Mutating a nanobody against Clostridium FliT

The target was the flagellar protein FliT from Clostridium. The site was almost entirely helical and rich in acidic side chains, with tyrosines and aliphatic residues among them. Every structure here was predicted, and every binding outcome was computed from those models rather than measured.

Target sequence: MELKEYLYEYKGLTLDIMERANEDGNIEYLLIEREQILNKIKASNFEQSEFEMFCNELKLVELEKEVNLVIKKEIISSKNKMEKLKKVHSASMKYSAIGYVPSRFNKQM

Starting nanobody: QVQLVESGGALVQPGGSLRLSCAASGFGSNIAAMRWYRQAPGKEREWVAAIIIKVDITTYEDSVKGRFTISRDDARNTVYLQMNSLKPEDTAVYYCAARTRDPVLDEDYTGRYYHWGQGTQVTVSS

Folding the sequences together gives this model.
Amino acid sequence: MELKEYLYEYKGLTLDIMERANEDGNIEYLLIEREQILNKIKASNFEQSEFEMFCNELKLVELEKEVNLVIKKEIISSKNKMEKLKKVHSASMKYSAIGYVPSRFNKQM
Amino acid sequence: QVQLVESGGALVQPGGSLRLSCAASGFGSNIAAMRWYRQAPGKEREWVAAIIIKVDITTYEDSVKGRFTISRDDARNTVYLQMNSLKPEDTAVYYCAARTRDPVLDEDYTGRYYHWGQGTQVTVSS
């Protein structure tokens, strides 16, 4: 498998993350797919100079910086969505249960 | 014109098996990835499984790991989803999606274009 093919697919997944974060925020599966590509590259022992050459050609360093900001924003947004769900649930519990605080363990899957 | 056609959805009993097919036409060799999604009534569409064709990687959502297997037949340009040990919570419309690689060089060269099938109904009920 050519290094360039791995990095093309990595770039495509990275662009997908940026698009999905803006649309529905469902990016976890794309992160999993990216990680598996990186594992294949690591196992294949490509020359460092070849890796740097294709990374420069595809502008992956700049893109990675951009997507990391997007991923960080999506993580914060997911915490806010979970916070909203917890408030609605907590309000319901106050009407039916005394003094309940959030569980230490996430009960949702 | 490009087209994805899902088939194989049916009514099955819990514990049963089903194989879904997603036949792709008009794409040539430009498909970079094929993914299965599902949508149950009143729920958001969720990812189920993927195959990244160019690098031969398969991935699965946690709730289907060990029960579902994605595979492909290069000669028929078709992707399959083998679903075993089916549960009522697997009831949904199943969609395949293709991610293409744009041959025009720029940020979109990596196959950013998405194409969807119309879906096939899977019902798991006793």

Numbering runs sequentially along each chain, with no antibody scheme. Mutations were always in the nanobody, and each mutant was built on and compared with the best design so far.

The first mutant combined A33->L in CDR1 with R101->W in CDR3. A33 had no stable contact, while R101 formed salt bridges with target E5 and E9 and lay against Y8. The mutant ranked higher, and both mutations were kept. W101 retained only Y8, and L33 grazed target L13. Those salt bridges were apparently dispensable, perhaps because an indole suits the tyrosine surface.

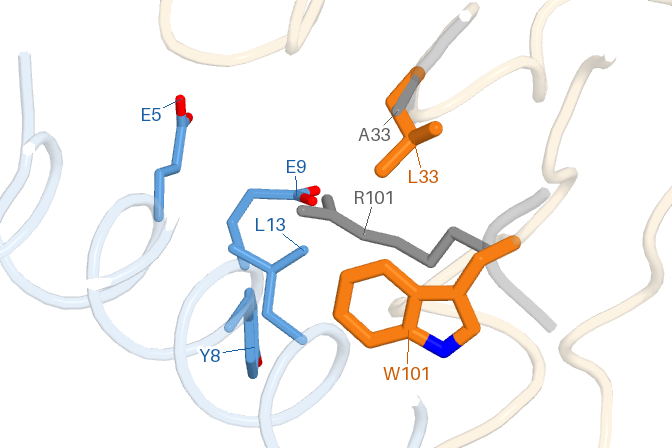
R101->W and A33->L near target E5, Y8, E9 and L13, with old side chains gray, new ones orange and target residues blue. Here and below, any dashes link polar atoms that lie close in one sampled model; a bond that most other predictions lack is treated as absent in the text.

Next came V55->Y in CDR2 and R99->G in CDR3. V55 touched target M1, E5, Y6 and E9, and R99 paired with the charges of E9 and D16. The calculation strongly disfavored this mutant and gave no reliable pose. Either lost charge pairing or crowding by the tyrosine could have been responsible.

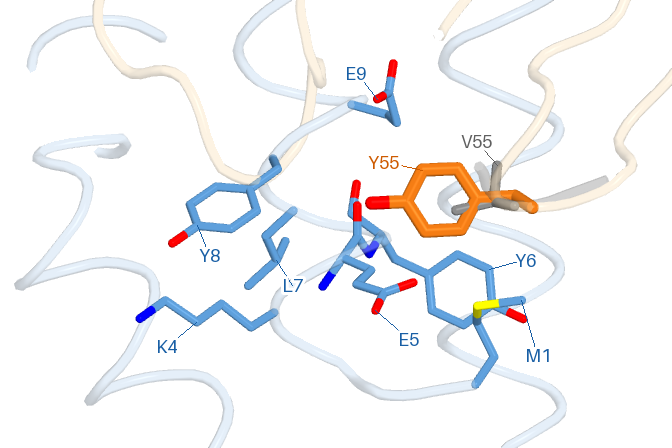
V55->Y, overlaid on the earlier pose, near target M1, E5, Y6 and E9.

Y109->L and Y114->K replaced two CDR3 tyrosines. Y109 rested on target K11 and L15, and Y114 hydrogen-bonded to D16. The mutant was predicted to bind more weakly. L109 kept its neighbours and added target G12, but K114 made no lasting contact, so the lost hydrogen bond may have contributed.

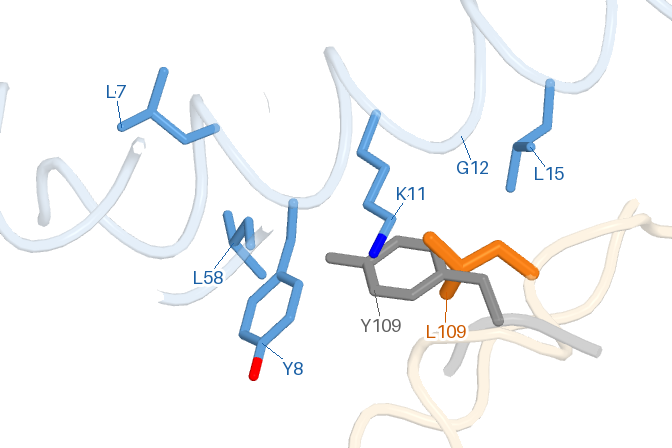
Y109->L beside target K11, G12 and L15.

R35->K in CDR1 came with T59->Y in CDR2. R35 lay against target Y29 and formed a salt bridge with E33, while T59 touched E33 and Q36. This mutant ranked far lower and could not be placed with confidence. Lysine keeps the charge but may lack the necessary reach and flat guanidinium group, and tyrosine may have been too bulky.

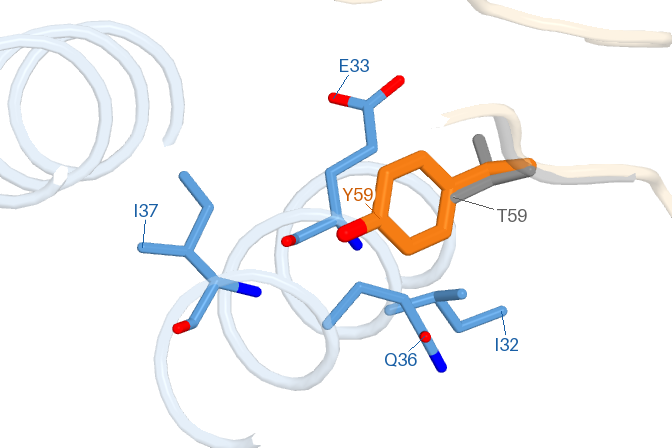
T59->Y, overlaid on the earlier pose, near target I32, E33 and Q36.

V55->P and I57->V both lay in CDR2. V55 met target M1, E5, Y6 and E9, and I57 met Q36, I37 and K40. The calculation favored the pair, which was carried forward. P55 now touched target Y6, I37 and K40, V57 kept Q36 and K40, and nanobody K54 gained a salt bridge to target E5. The compact side chains may have let the loop settle differently against the helices.

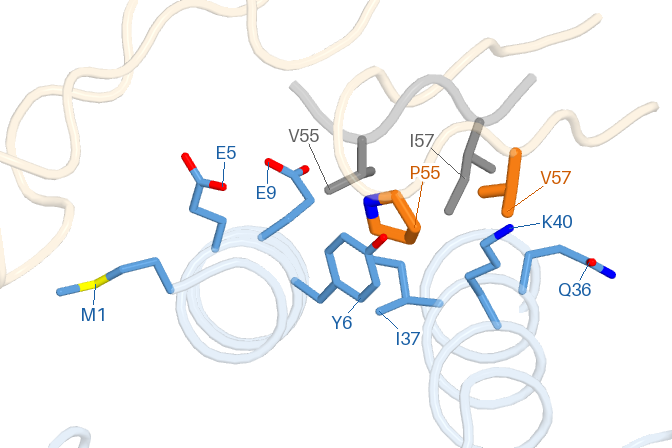
V55->P and I57->V among target Y6, Q36, I37 and K40.

The next mutant carried I52->H and K54->Y in CDR2, with P103->M in CDR3. I52 contacted target E9, E33 and I37, K54 paired with E5 and touched Y6, and P103 sat on Y8. Predicted binding was much weaker. H52 hydrogen-bonded to target E9 and reached L13 but left I37, Y54 could not keep the salt bridge, and M103 only brushed L15. The new contacts apparently did not repay those losses.

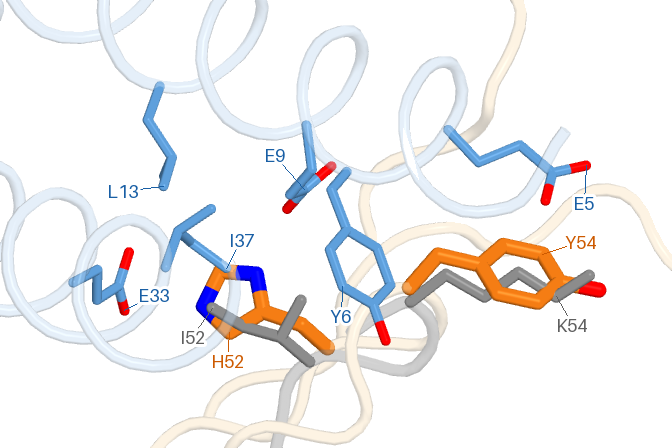
I52->H and K54->Y near target E5, Y6, E9 and I37.

R35->K was then paired with Y109->V. R35 engaged target Y29 and E33, and Y109 now covered Y8, E9, K11 and G12. The mutant ranked far lower, without a dependable pose. The shared lysine in two large losses suggested that charge alone was insufficient at position 35, though it was never tested by itself.

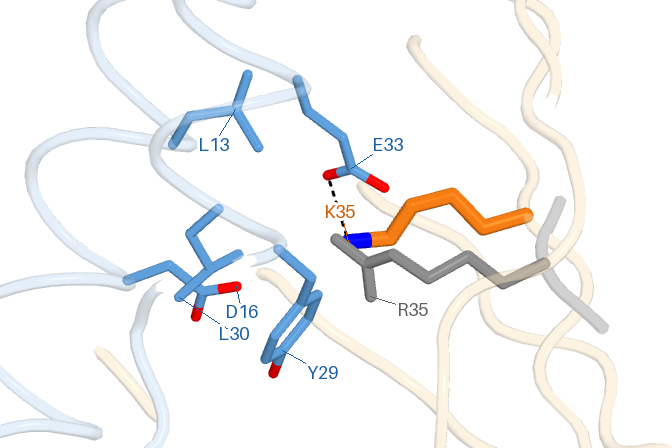
R35->K near target D16, Y29 and E33.

V57->T was combined with E107->Y and D108->F in CDR3. V57 leaned on target Q36 and K40, while E107 grazed Y8 and D108 grazed K11 and L15. The calculation strongly disfavored the combination. With no trustworthy pose, the contacts could not say whether the added hydroxyl or the new rings were responsible.

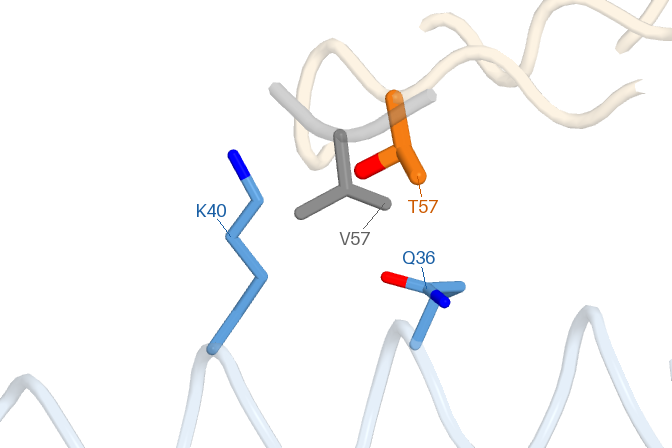
V57->T beside target Q36 and K40.

A32->H in CDR1 came with T59->M and Y109->Q. A32 brushed target E9, T59 touched I32, E33 and Q36, and Y109 spanned Y8, E9, K11 and G12. This mutant was predicted to bind far more weakly, and its placement was uncertain. As with the earlier tyrosine, a larger residue at position 59 may have fitted poorly.

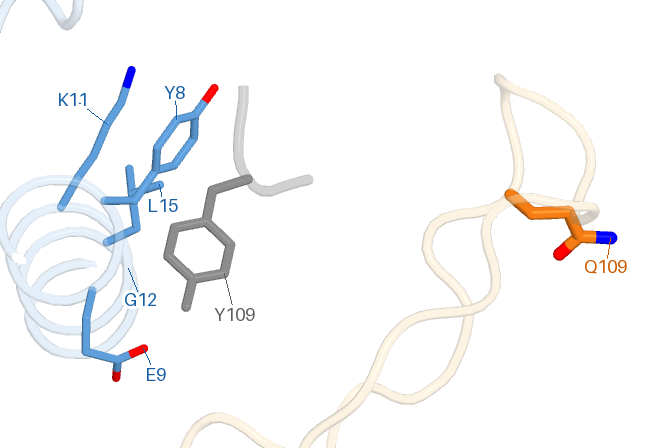
Y109->Q, overlaid on the earlier pose, near target Y8, E9, K11 and G12.

Then came A32->D, P55->I and E107->D. A32 and E107 lightly touched target E9 and Y8 respectively, and P55 met Y6, I37 and K40. The mutant was predicted to bind more tightly and became the best design so far. I55 spread across target M1, E5, Y6, E9 and I37, while D107 had no stable partner. D32 sat against target E9 despite their like charges, so broader packing by isoleucine was the likelier source of the gain, though it was not isolated.

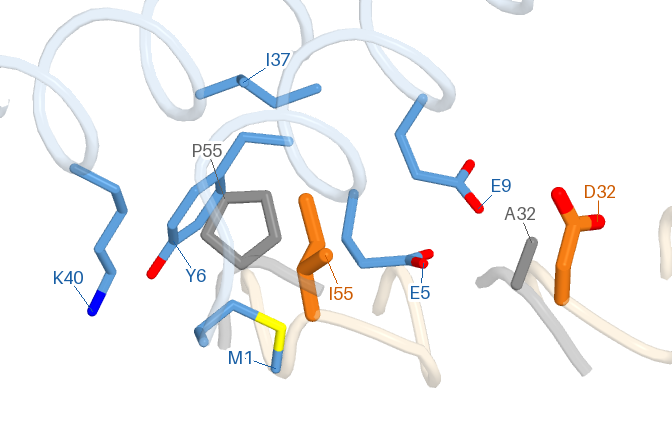
P55->I and A32->D among target M1, E5, Y6, E9 and I37.

Another mutant joined I52->L, Y109->D and Y114->R. I52 touched target E9 and I37, Y109 lay along Y8, K11 and L15, and Y114 hydrogen-bonded to D16. It ranked about the same and was not kept. L52 preserved its contacts, D109 kept only target L15, and R114 approached the like charge of target R20. The contacts did not explain the absence of a penalty, but neither tyrosine appeared indispensable.

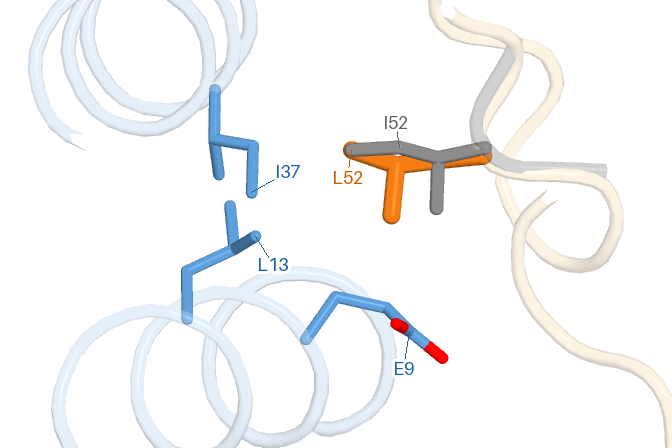
I52->L near target E9, L13 and I37.

R35->D and R99->L replaced the arginines paired with target E33 and with E9 and D16, respectively. The mutant ranked far lower, and no convincing pose emerged. Removing positive charges and adding a carboxylate probably made a poor match for this acidic surface.

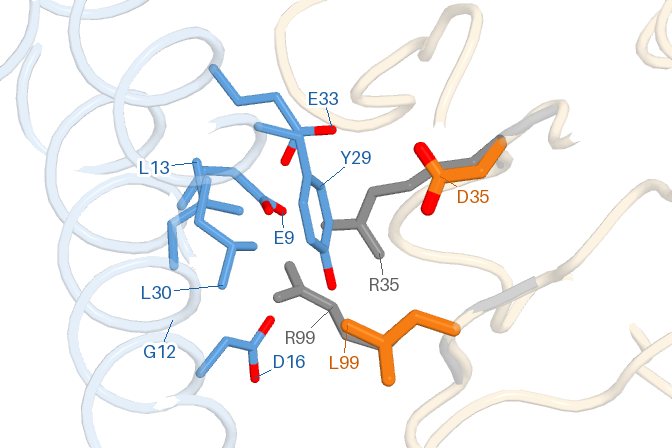
R99->L and R35->D, overlaid on the earlier pose, near target E9, D16, Y29 and E33.

I55->L was tried with R112->L in CDR3. I55 reached from the target's N-terminal residues to I37, and R112 lay on L15 with salt bridges to D16 and E19. The calculation disfavored the mutant. L55 lost target I37, and L112 merely rested against D16. Nanobody R35 gained a salt bridge to target D16, apparently too little compensation.

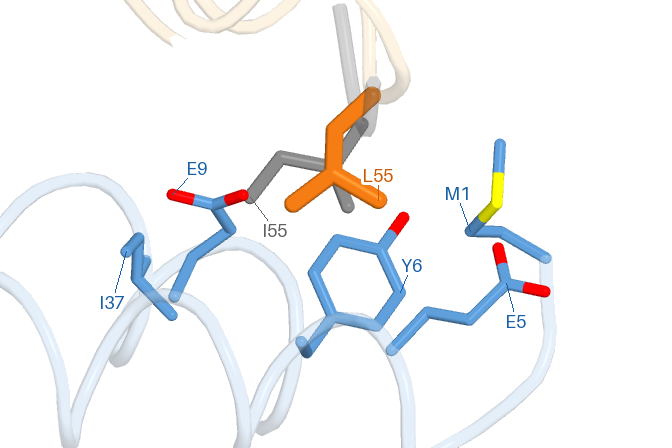
I55->L among target M1, E5, Y6, E9 and I37.

W101->I and R112->N followed. W101 lay against target Y8, and R112 engaged L15, D16 and E19. The mutant was predicted to bind more weakly. Neither replacement held a steady contact, suggesting that both were too short to reach the helix.

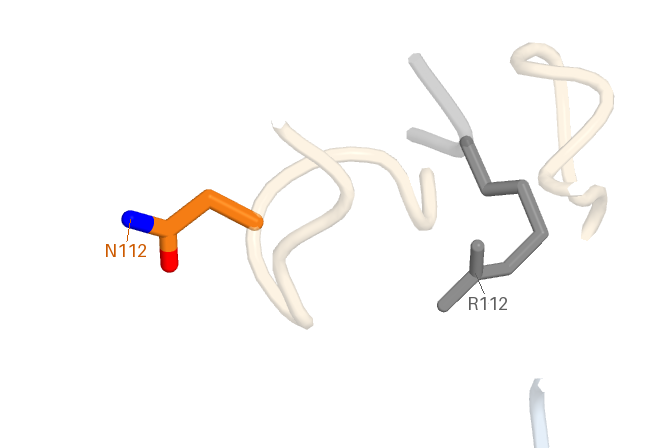
R112->N, with the earlier nanobody overlaid on the new pose and no target residue near enough to draw.

R99->Y, W101->N and Y109->L all fell in CDR3. R99 bridged target E9 and D16, W101 touched Y8, and Y109 touched Y8, K11 and L15. The mutant ranked far lower. Y99 had no stable contact, N101 only grazed target Y8, and L109 kept Y8 and L15. Nanobody R112 also lost target L15 and E19, suggesting a wider loosening of the loop.

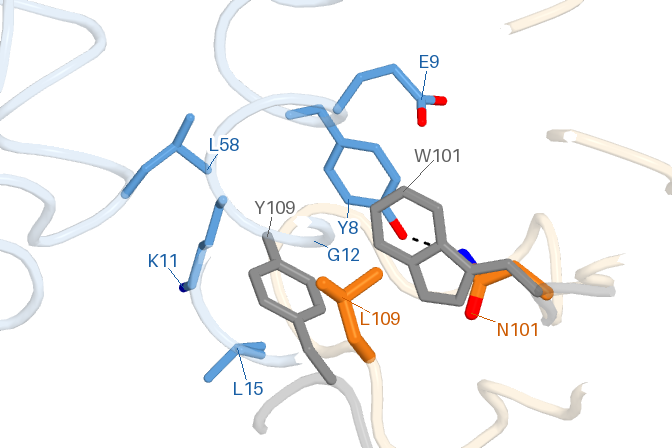
Y109->L and W101->N near target Y8, K11 and L15.

I52->F was combined with W101->R and Y114->L. I52 contacted target E9 and I37, W101 met Y8, and Y114 hydrogen-bonded to D16. This mutant ranked lower. F52 added target L13 and E33, but R101 touched Y8 without recovering its original salt bridges, L114 disengaged, and nanobody R112 lost its bridge to target E19. The polar losses may have outweighed the extra packing.

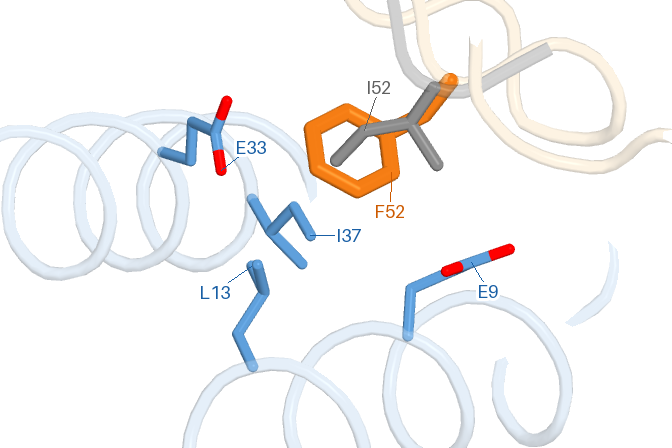
I52->F among target E9, L13, E33 and I37.

D32->K and R35->W both altered CDR1. D32 sat against target E9, and R35 engaged Y29 and E33. The calculation strongly disfavored the mutant, and the pose shifted. K32 only brushed target E9 despite its opposite charge, while W35 kept Y29 without the E33 salt bridge, again suggesting a need for arginine there.

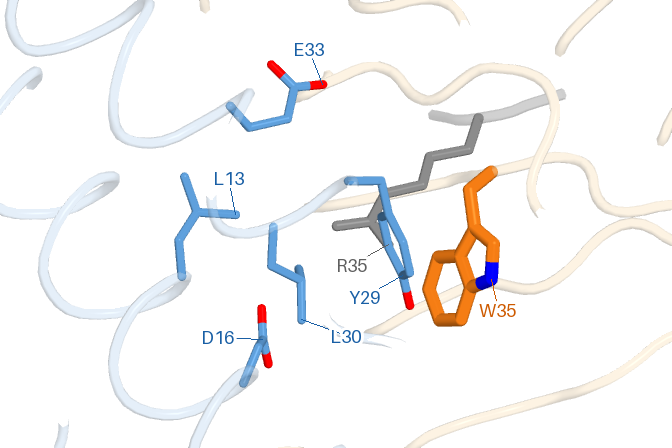
R35->W near target Y29, L30 and E33.

The best design overall carried A32->D, A33->L, V55->I, I57->V, R101->W and E107->D. It ranked far higher than the starting nanobody, and its interface was predicted with confidence.

Final sequence: QVQLVESGGALVQPGGSLRLSCAASGFGSNIDLMRWYRQAPGKEREWVAAIIIKIDVTTYEDSVKGRFTISRDDARNTVYLQMNSLKPEDTAVYYCAARTWDPVLDDDYTGRYYHWGQGTQVTVSS

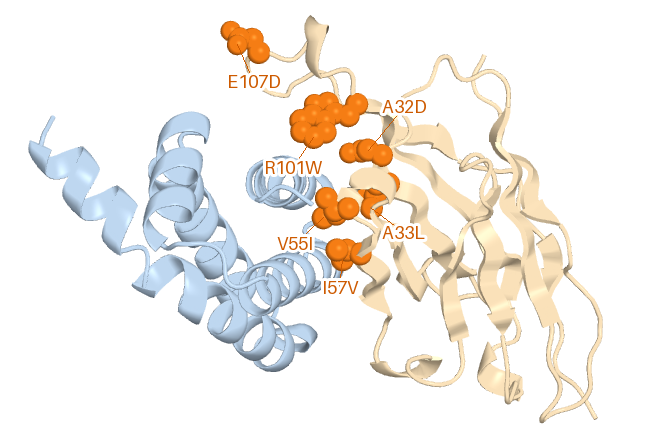
The final complex, with the target pale blue, the nanobody pale orange and side chains differing from the start as orange spheres.

The predictions favored a binder that met FliT's acidic side chains with arginines: R35 at target E33 and Y29, R99 at E9 and D16, and R112 at D16 and E19. Every mutant that replaced one ranked lower, and far lower for R35 or R99, although none of these mutations was made alone.

Around those charges, the predictions favored nonpolar packing, with tryptophan at 101 on target Y8, isoleucine at 55 between target Y6 and I37, and an aliphatic residue at 52. Compact V57 and T59 lay along the target helix bearing Q36, and framework W47 covered target Y29 and I32. Nanobody Y109 and Y114 added contacts but seemed more negotiable. The changes to avoid, by these calculations, were loss of any of those arginines, even R35 to lysine, and probably extra bulk at position 59.